The target was UPF0102 protein BHW58_06005 from Alphaproteobacteria.

Target sequence: MKADAKGHWAEFLARLLFRLKGYRIVAVNYVTGRGTNAGEVDFVACRQNVIVFVEVKQRSSLEKAAYAVKSRQQRRIWRAAEAFLQKHPQYAAFDVRFDAVTVCLPFKIRHLPDAFRF

Starting nanobody, numbered sequentially along the chain: EVQLVESGGGLVQPGGSLRLSCAASGFTVSRALMAWFRQAPGKEREFVAESTPAGRTRYGASVVGRFTMSRDDSKNTVYLQMNSLRAEDTAVYYCAAIALVRPGFYRLYWGQGTLVTVSS

Co-folded model of the target and the binder:
């Protein structure tokens, strides 16, 4: 299976998990800025007054996927949130969360709320 | 109530310097990601600088080497020192914060902006 197909499947499963938990997907593959100032996030979801910026990680095991990568990935997802919220003022009063979803194909999936902390 | 109040904007000649301040209330700067953005007329808001609670700073490519961001936790204030100013630095400068409001949840706050004009 090509790497692109595995990545698309992992992202699909992650979005499906969020929909089953009652979230609405409001953006997919959001990218902004350039170079070291780029922001990126795999999707954005909301439920009630919470908006969640979600990164999908595909790993060979769920144990390795729980390993946190702090500096570069954290900055990119936070930058995406800054840009997205600036352009979408309807979410100005929403509480913001930064989550990860780890996927071990074909169907092992784990939702990690609040995965990108200071 | 959370507030971010920018000050220090003004008119300055090319090559000059200016220091912006952002005074925060309603949350503690030392526990927040603080940032500066700018918006030139007719353009989208552009990232300028950020400072994390751990003390790391990062700068936009167009300002790196010329701008320095700093914090004064005792005054709950962040600063942007702008040196070697150019005409393209003309913009409204905004202070922004991502602050923890409860475990696992954050809010994004913006200031009102302060105008910087770089012109002969």
């Amino acid at each position: 299976m090509k790497a692109d197909a595995k990545g698309h499947w992992a992202e699909f499963l992650a979005r499906l998990l969020f929909r089953l938990k009652g979230y609405r997907i409001v953006a997919v593959n959001y990218v902004t800025g350039r170079g070291t100032n780029a922001g990126e996030v795999d999707f954005v979801a909301c439920r009630q007054n919470v908006i969640v910026f979600v990164e999908v990680k595909q790993r060979s095991s769920l144990e390795k996927a729980a390993y946190a990568v702090k500096s570069r990935q954290q900055r990119r997802i936070w930058r995406a949130a800054e840009a997205f919220l600036q352009k979408h003022p309807q979410y100005a009063a929403f509480d913001v969360r930064f989550d990860a979803v780890t996927v071990c194909l074909p169907f092992k999936i784990r939702h990690l709320p609040d995965a990108f902390r200071f | 109530e959370v507030q971010l109040v920018e000050s220090g904007g003004g008119l300055v000649q090319p090559g000059g310097s200016l220091r912006l301040s952002c005074a925060a209330s309603g949350f503690t700067v030392s526990r927040a990601l603080m940032a500066w953005f700018r918006q030139a007329p007719g353009k989208e808001r552009e990232f300028v600088a950020e400072s994390t609670p751990a003390g790391r700073t990062r700068y936009g490519a167009s300002v790196v080497g010329r701008f320095t961001m700093s914090r004064d936790d005792s005054k709950n204030t962040v600063y942007l020192q702008m040196n070697s100013l150019r005409a393209e630095d003309t913009a409204v400068y905004y202070c922004a914060a991502i602050a923890l409001v409860r475990p696992g949840f954050y809010r994004l706050y913006w200031g009102q902006g302060t105008l910087v004009t770089v012109s002969s």

None of these binders was made or assayed; all structures and binding effects were predicted.

## Candidate 1

With binder glycine 104 mutated to arginine, predicted binding remained about the same. In CDR3, glycine had only grazed target Val96, Arg97 and Asp114. Arginine rested against Asp114 but formed no salt bridge, and it was not retained.

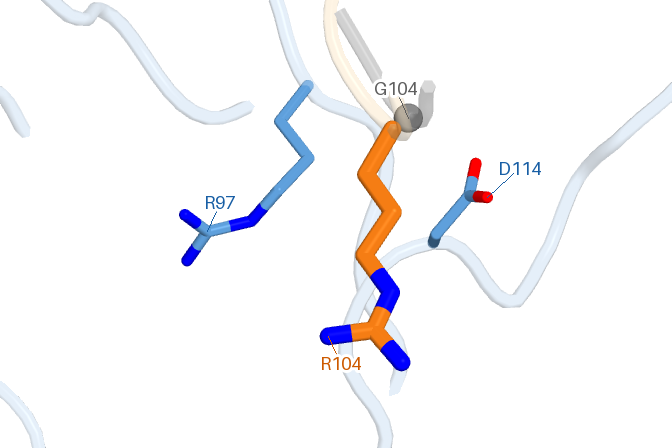
Glycine 104 to arginine beside Arg97 and Asp114, with the old residue gray, the new one orange and the target's residues blue. Each close-up shows one of several predicted models, with close polar atoms joined by dashes; the text counts only contacts that most of the models share.

## Candidate 2

Changing CDR3 tyrosine 106 to leucine decreased the binder's predicted affinity. Tyrosine had lain against target Trp78, Val96, Phe98 and Phe118, with a backbone-to-backbone hydrogen bond to Val96. The mutant could not be placed reliably, suggesting that this largely aromatic patch needed a broad ring. Tyr106 stayed.

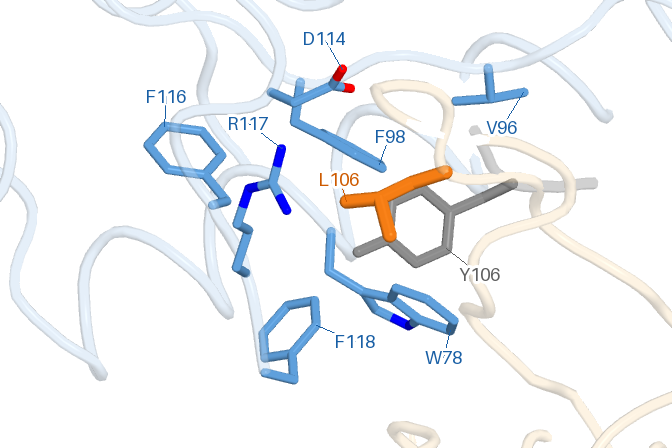
Tyrosine 106 to leucine near target Trp78, Val96, Phe98 and Phe118.

## Candidate 3

The binder carrying arginine 58 to tyrosine, tyrosine 106 to glycine, arginine 107 to proline and leucine 108 to valine was predicted to underperform the parent sequence. No dependable pose emerged, and the set was discarded. In CDR2, Arg58 had hydrogen-bonded to the backbone of target Thr36. In CDR3, the mutations removed the Tyr106 ring, the Arg107 salt bridge to target Asp95 and the Leu108 side chain that met target Leu85. Their individual effects could not be separated.

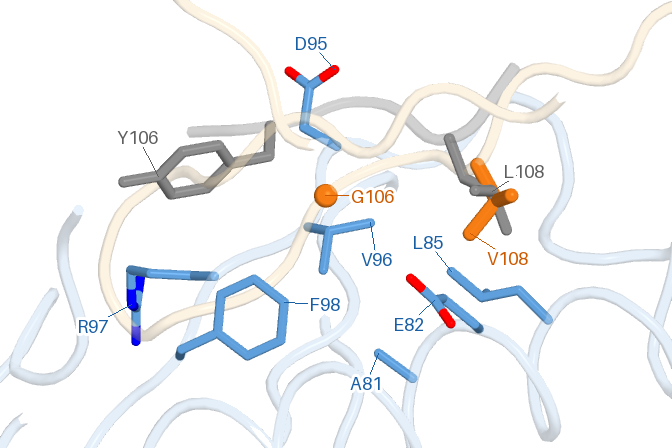
Tyrosine 106 to glycine and leucine 108 to valine, laid onto the parent's pose near target Glu82, Leu85, Val96 and Phe98.

## Candidate 4

The computed effect of tyrosine 106 to valine was unfavorable for binding. As with leucine, the pose was uncertain. A short, branched side chain probably could not span the target's aromatic residues as tyrosine had, and the parent sequence was kept.

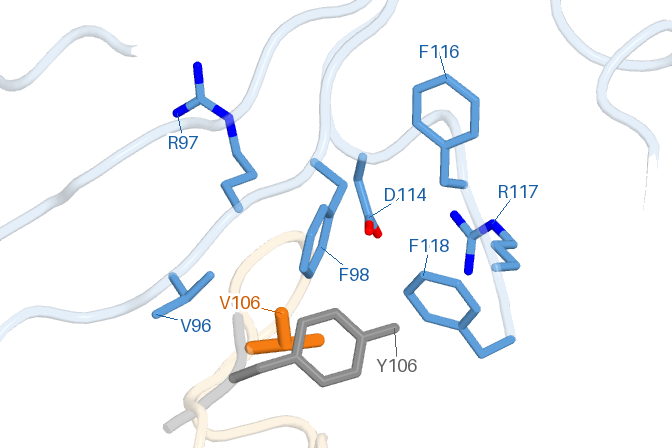
Tyrosine 106 to valine near target Val96, Phe98 and Phe118.

## Candidate 5

With CDR3 phenylalanine 105 mutated to tyrosine, predicted binding improved. The ring still lay against Val50, Asp95 and Arg97 on the target's strands, and the residue gained a hydrogen bond to Arg97. The added hydroxyl probably suited this partly charged surface. This candidate became the parent sequence.

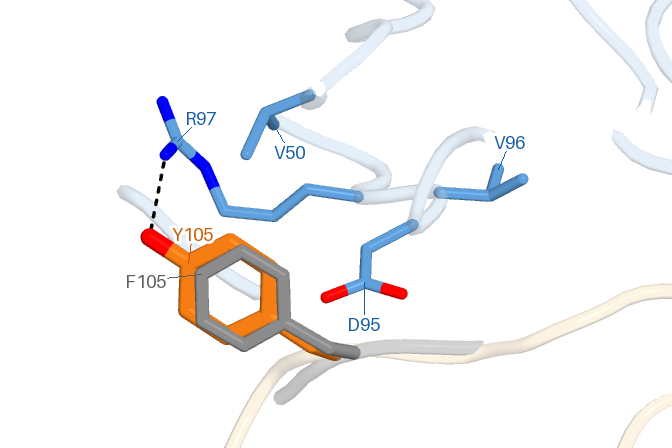
Phenylalanine 105 to tyrosine against target Val50, Asp95 and Arg97.

## Candidate 6

Changing leucine 108 to phenylalanine increased the modelled affinity. Leucine had touched Glu82 and Leu85 on a target helix. Phenylalanine also reached Trp78, Ala81, Val96 and Phe98, apparently filling a hydrophobic space between helix and strand. Binder Trp110, in the framework, gained contact with target Glu82. The mutation was carried forward.

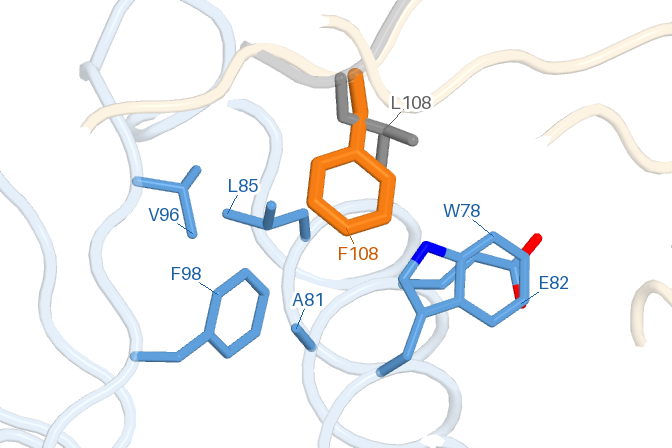
Leucine 108 to phenylalanine among target Trp78, Ala81, Glu82, Leu85, Val96 and Phe98.

## Candidate 7

The binder with CDR3 isoleucine 98 mutated to leucine was predicted to outbind the parent sequence by a wide margin. Isoleucine had met only target Trp78, whereas leucine also reached target Phe98 and Phe118. Moving the branch one carbon outward probably fitted this aromatic cluster better, although binder Phe108 lost contact with target Val96. Leu98 joined the parent sequence.

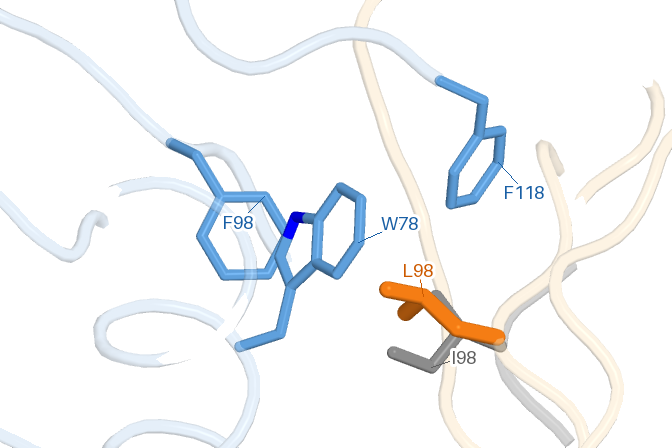
Isoleucine 98 to leucine beside target Trp78, Phe98 and Phe118.

## Candidate 8

The predicted effect of phenylalanine 108 to methionine was unfavorable. Methionine kept target Glu82 and Leu85 but lost Ala81. Binder Arg107 also lost a hydrogen bond to the backbone of target Ala93, and binder Trp110 no longer met Glu82. Like leucine, methionine seemed to fill the site less well than a rigid ring, so Phe108 remained.

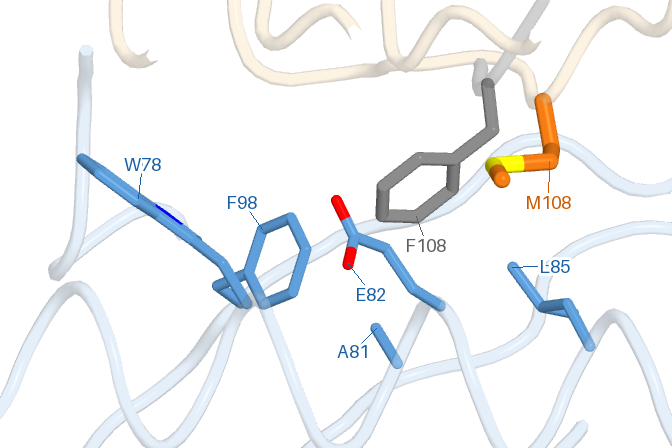
Phenylalanine 108 to methionine near target Ala81, Glu82 and Leu85.

## Candidate 9

With CDR3 arginine 102 mutated to lysine, computed binding deteriorated. Both residues formed a salt bridge with target Asp95, and binder Ala61 even gained a backbone hydrogen bond to target Thr36. The contacts did not explain the decline, and arginine was kept.

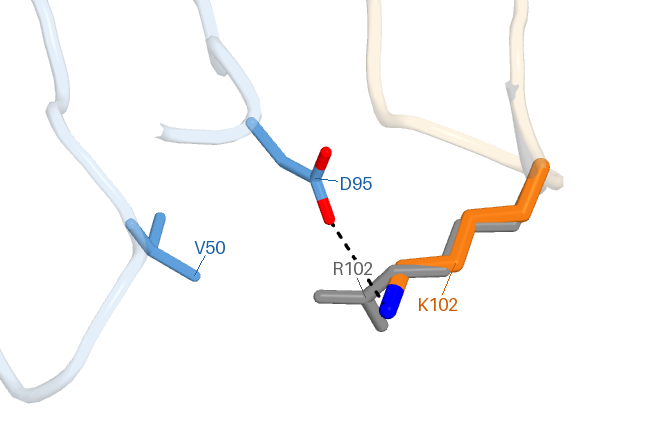
Arginine 102 to lysine near target Val50 and Asp95.

## Candidate 10

Changing arginine 107 to lysine sharply decreased the predicted affinity. Lysine preserved the salt bridge to target Asp95 but neither touched Ala93 nor hydrogen-bonded to its backbone. Arginine's broad guanidinium group can engage several acceptors at once, which probably mattered here beyond charge alone. The mutation was dropped.

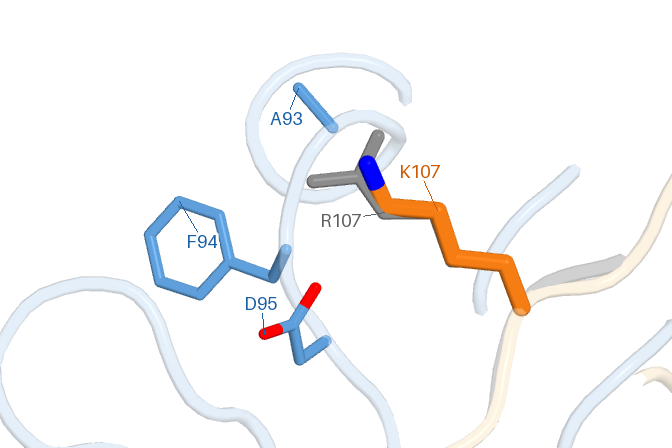
Arginine 107 to lysine beside target Ala93, Phe94 and Asp95.

## Candidate 11

The binder combining glutamate 50 to arginine, arginine 58 to histidine, leucine 98 to proline and phenylalanine 108 to threonine was predicted to fall far short of the parent sequence. It had no reliable pose and was set aside. In CDR2, Glu50 had formed a salt bridge with target Arg79, which an arginine would tend to repel, and Arg58 had touched target Arg75. The CDR3 mutations removed the hydrophobic packing of Leu98 and Phe108. No single cause could be assigned.

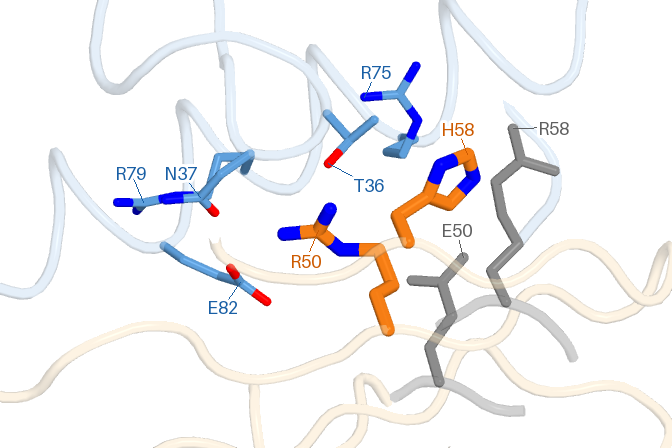
Glutamate 50 to arginine and arginine 58 to histidine near target Arg75, Arg79 and Glu82.

## Candidate 12

The modelled effect of leucine 98 to methionine was unfavorable for binding. Both residues touched target Trp78, Phe98 and Phe118, so the contacts offered no explanation. The more flexible methionine may have fitted less snugly. Leu98 was retained.

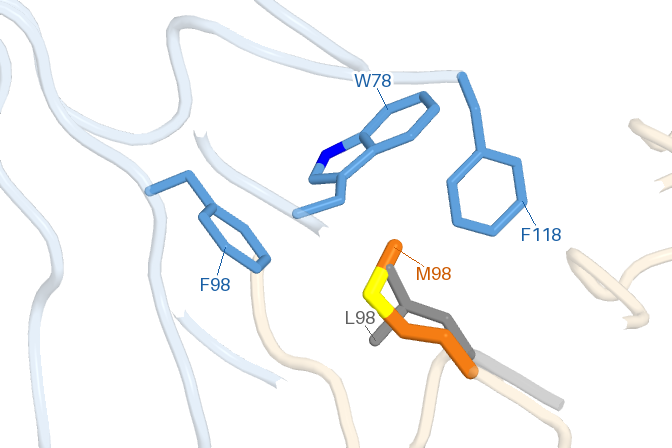
Leucine 98 to methionine beside target Trp78, Phe98 and Phe118.

## Candidate 13

With arginine 102 mutated to glutamate, predicted binding weakened. The salt bridge to target Asp95 disappeared, glutamate found no lasting partner, and the binder adopted a different pose. Repulsion between the two carboxylates plausibly disfavored the original arrangement. Arg102 stayed.

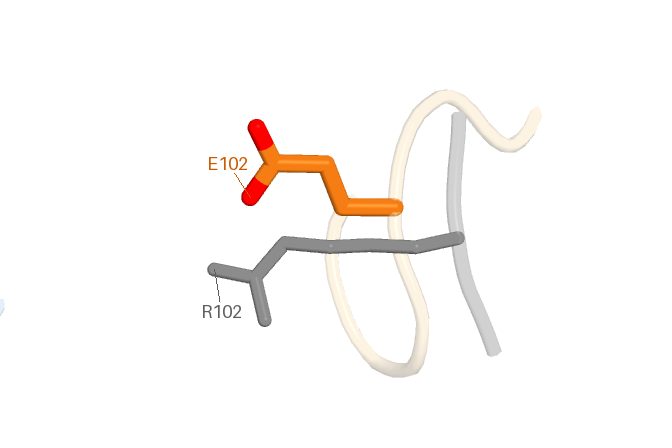
Arginine 102 to glutamate, with the old binder laid onto the new pose and no target residue close enough to draw.

## Candidate 14

Together, arginine 58 to serine, glycine 104 to tyrosine, tyrosine 105 to tryptophan and tyrosine 106 to phenylalanine greatly decreased the computed affinity. The complex could not be modelled with confidence. In the parent sequence, Tyr105 had hydrogen-bonded to target Arg97 and Tyr106 to target Asp114. Losing their hydroxyls or crowding CDR3 with larger rings might have contributed, as might the loss of Arg58 against target Arg75. None was tested alone, and none was kept.

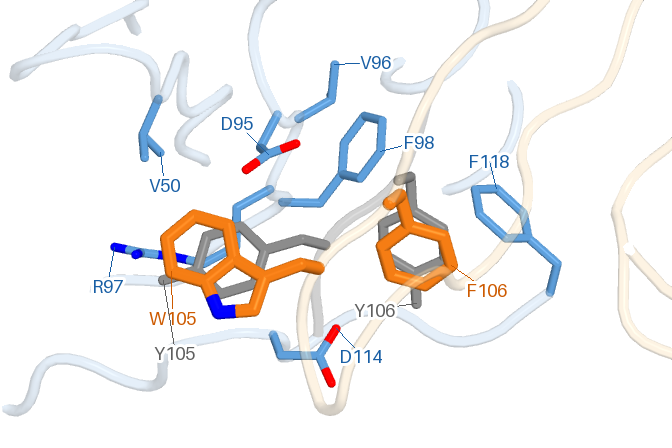
Tyrosine 106 to phenylalanine and tyrosine 105 to tryptophan near target Asp95, Arg97, Phe98 and Asp114.

## Candidate 15

The binder carrying threonine 52 to asparagine, arginine 58 to tyrosine, alanine 99 to valine and leucine 100 to glutamate was predicted to outbind the parent sequence. Tyr58 preserved the contact with target Arg75 without pairing positive charges. In CDR3, Glu100 formed a salt bridge with target Arg117 where leucine had made no stable contact, though it also approached the acidic Asp114. Positions 52 and 99 had no persistent partners before or after.

Elsewhere, binder Ala35 met target Trp78, while framework Glu44 formed a salt bridge with target Lys87 and Arg45 touched target Gln86. Better charge matching was a plausible cause, but no mutation could be credited alone. All four were carried forward.

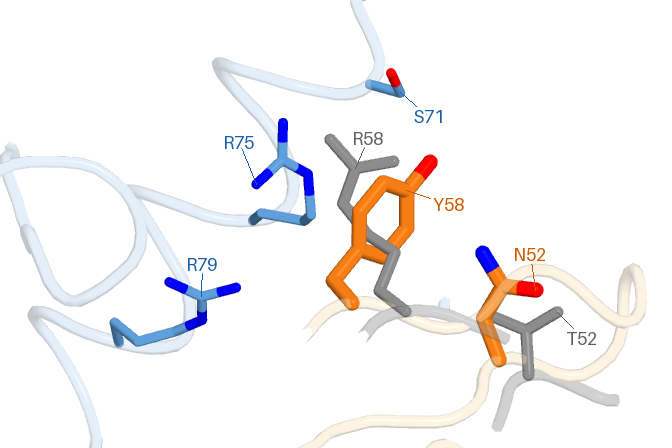
Arginine 58 to tyrosine and threonine 52 to asparagine, shown with target Ser71, Arg75 and Arg79.

## Candidate 16

The predicted effect of arginine 107 to methionine was unfavorable. The salt bridge to target Asp95 and the hydrogen bond to the Ala93 backbone were lost. The binder took another pose, with methionine against target Phe107 and Lys108. As with lysine, the result suggested that the guanidinium group helped anchor CDR3, and Arg107 was kept.

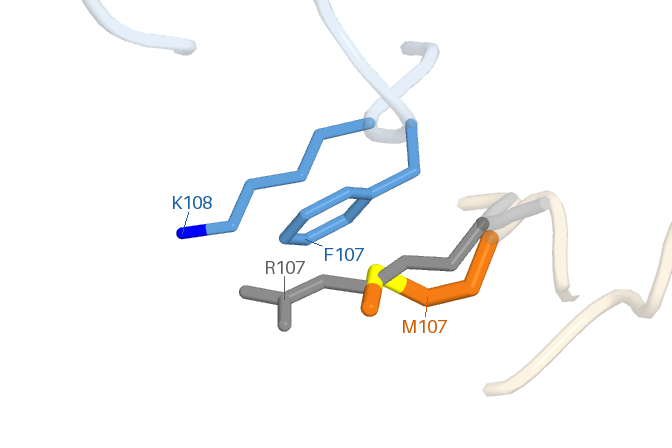
Arginine 107 to methionine near target Phe107 and Lys108, with the old binder laid onto the new pose.

## What the predictions favored

Candidate 15 was the best design, with a confidently modelled interface and predicted binding far better than that of the starting nanobody.

Final sequence: EVQLVESGGGLVQPGGSLRLSCAASGFTVSRALMAWFRQAPGKEREFVAESNPAGRTYYGASVVGRFTMSRDDSKNTVYLQMNSLRAEDTAVYYCAALVEVRPGYYRFYWGQGTLVTVSS

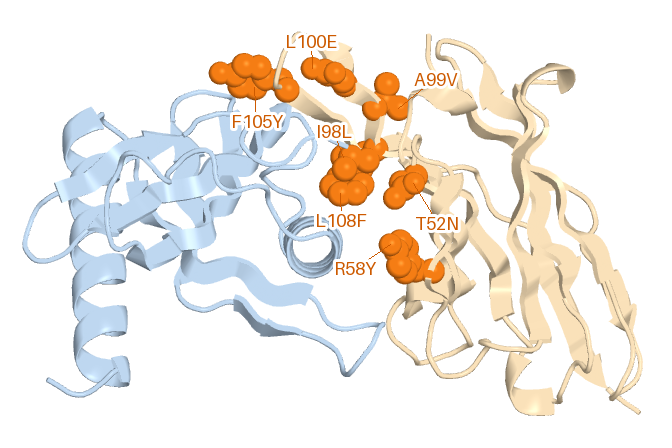
The final complex, with the target pale blue, the binder pale orange and the side chains that differ from the start as orange spheres.

The predictions favored close hydrophobic packing around target Trp78, Phe98 and Phe118 and the neighboring helix. In the binder, this meant leucine at 98, phenylalanine at 108 and tyrosine at 106, whose backbone paired with target Val96. Along the polar edge, they favored Tyr105 against target Arg97, and arginines at 102 and 107 against target Asp95. Binder Glu50 complemented target Arg79, while Tyr58 and Glu100 suited target Arg75 and Arg117, although these last two were supported only as part of a group.

The choices to avoid, according to the predictions, were aliphatic residues at 106 or 108, isoleucine or methionine at 98, and the loss of either arginine facing Asp95, even to lysine.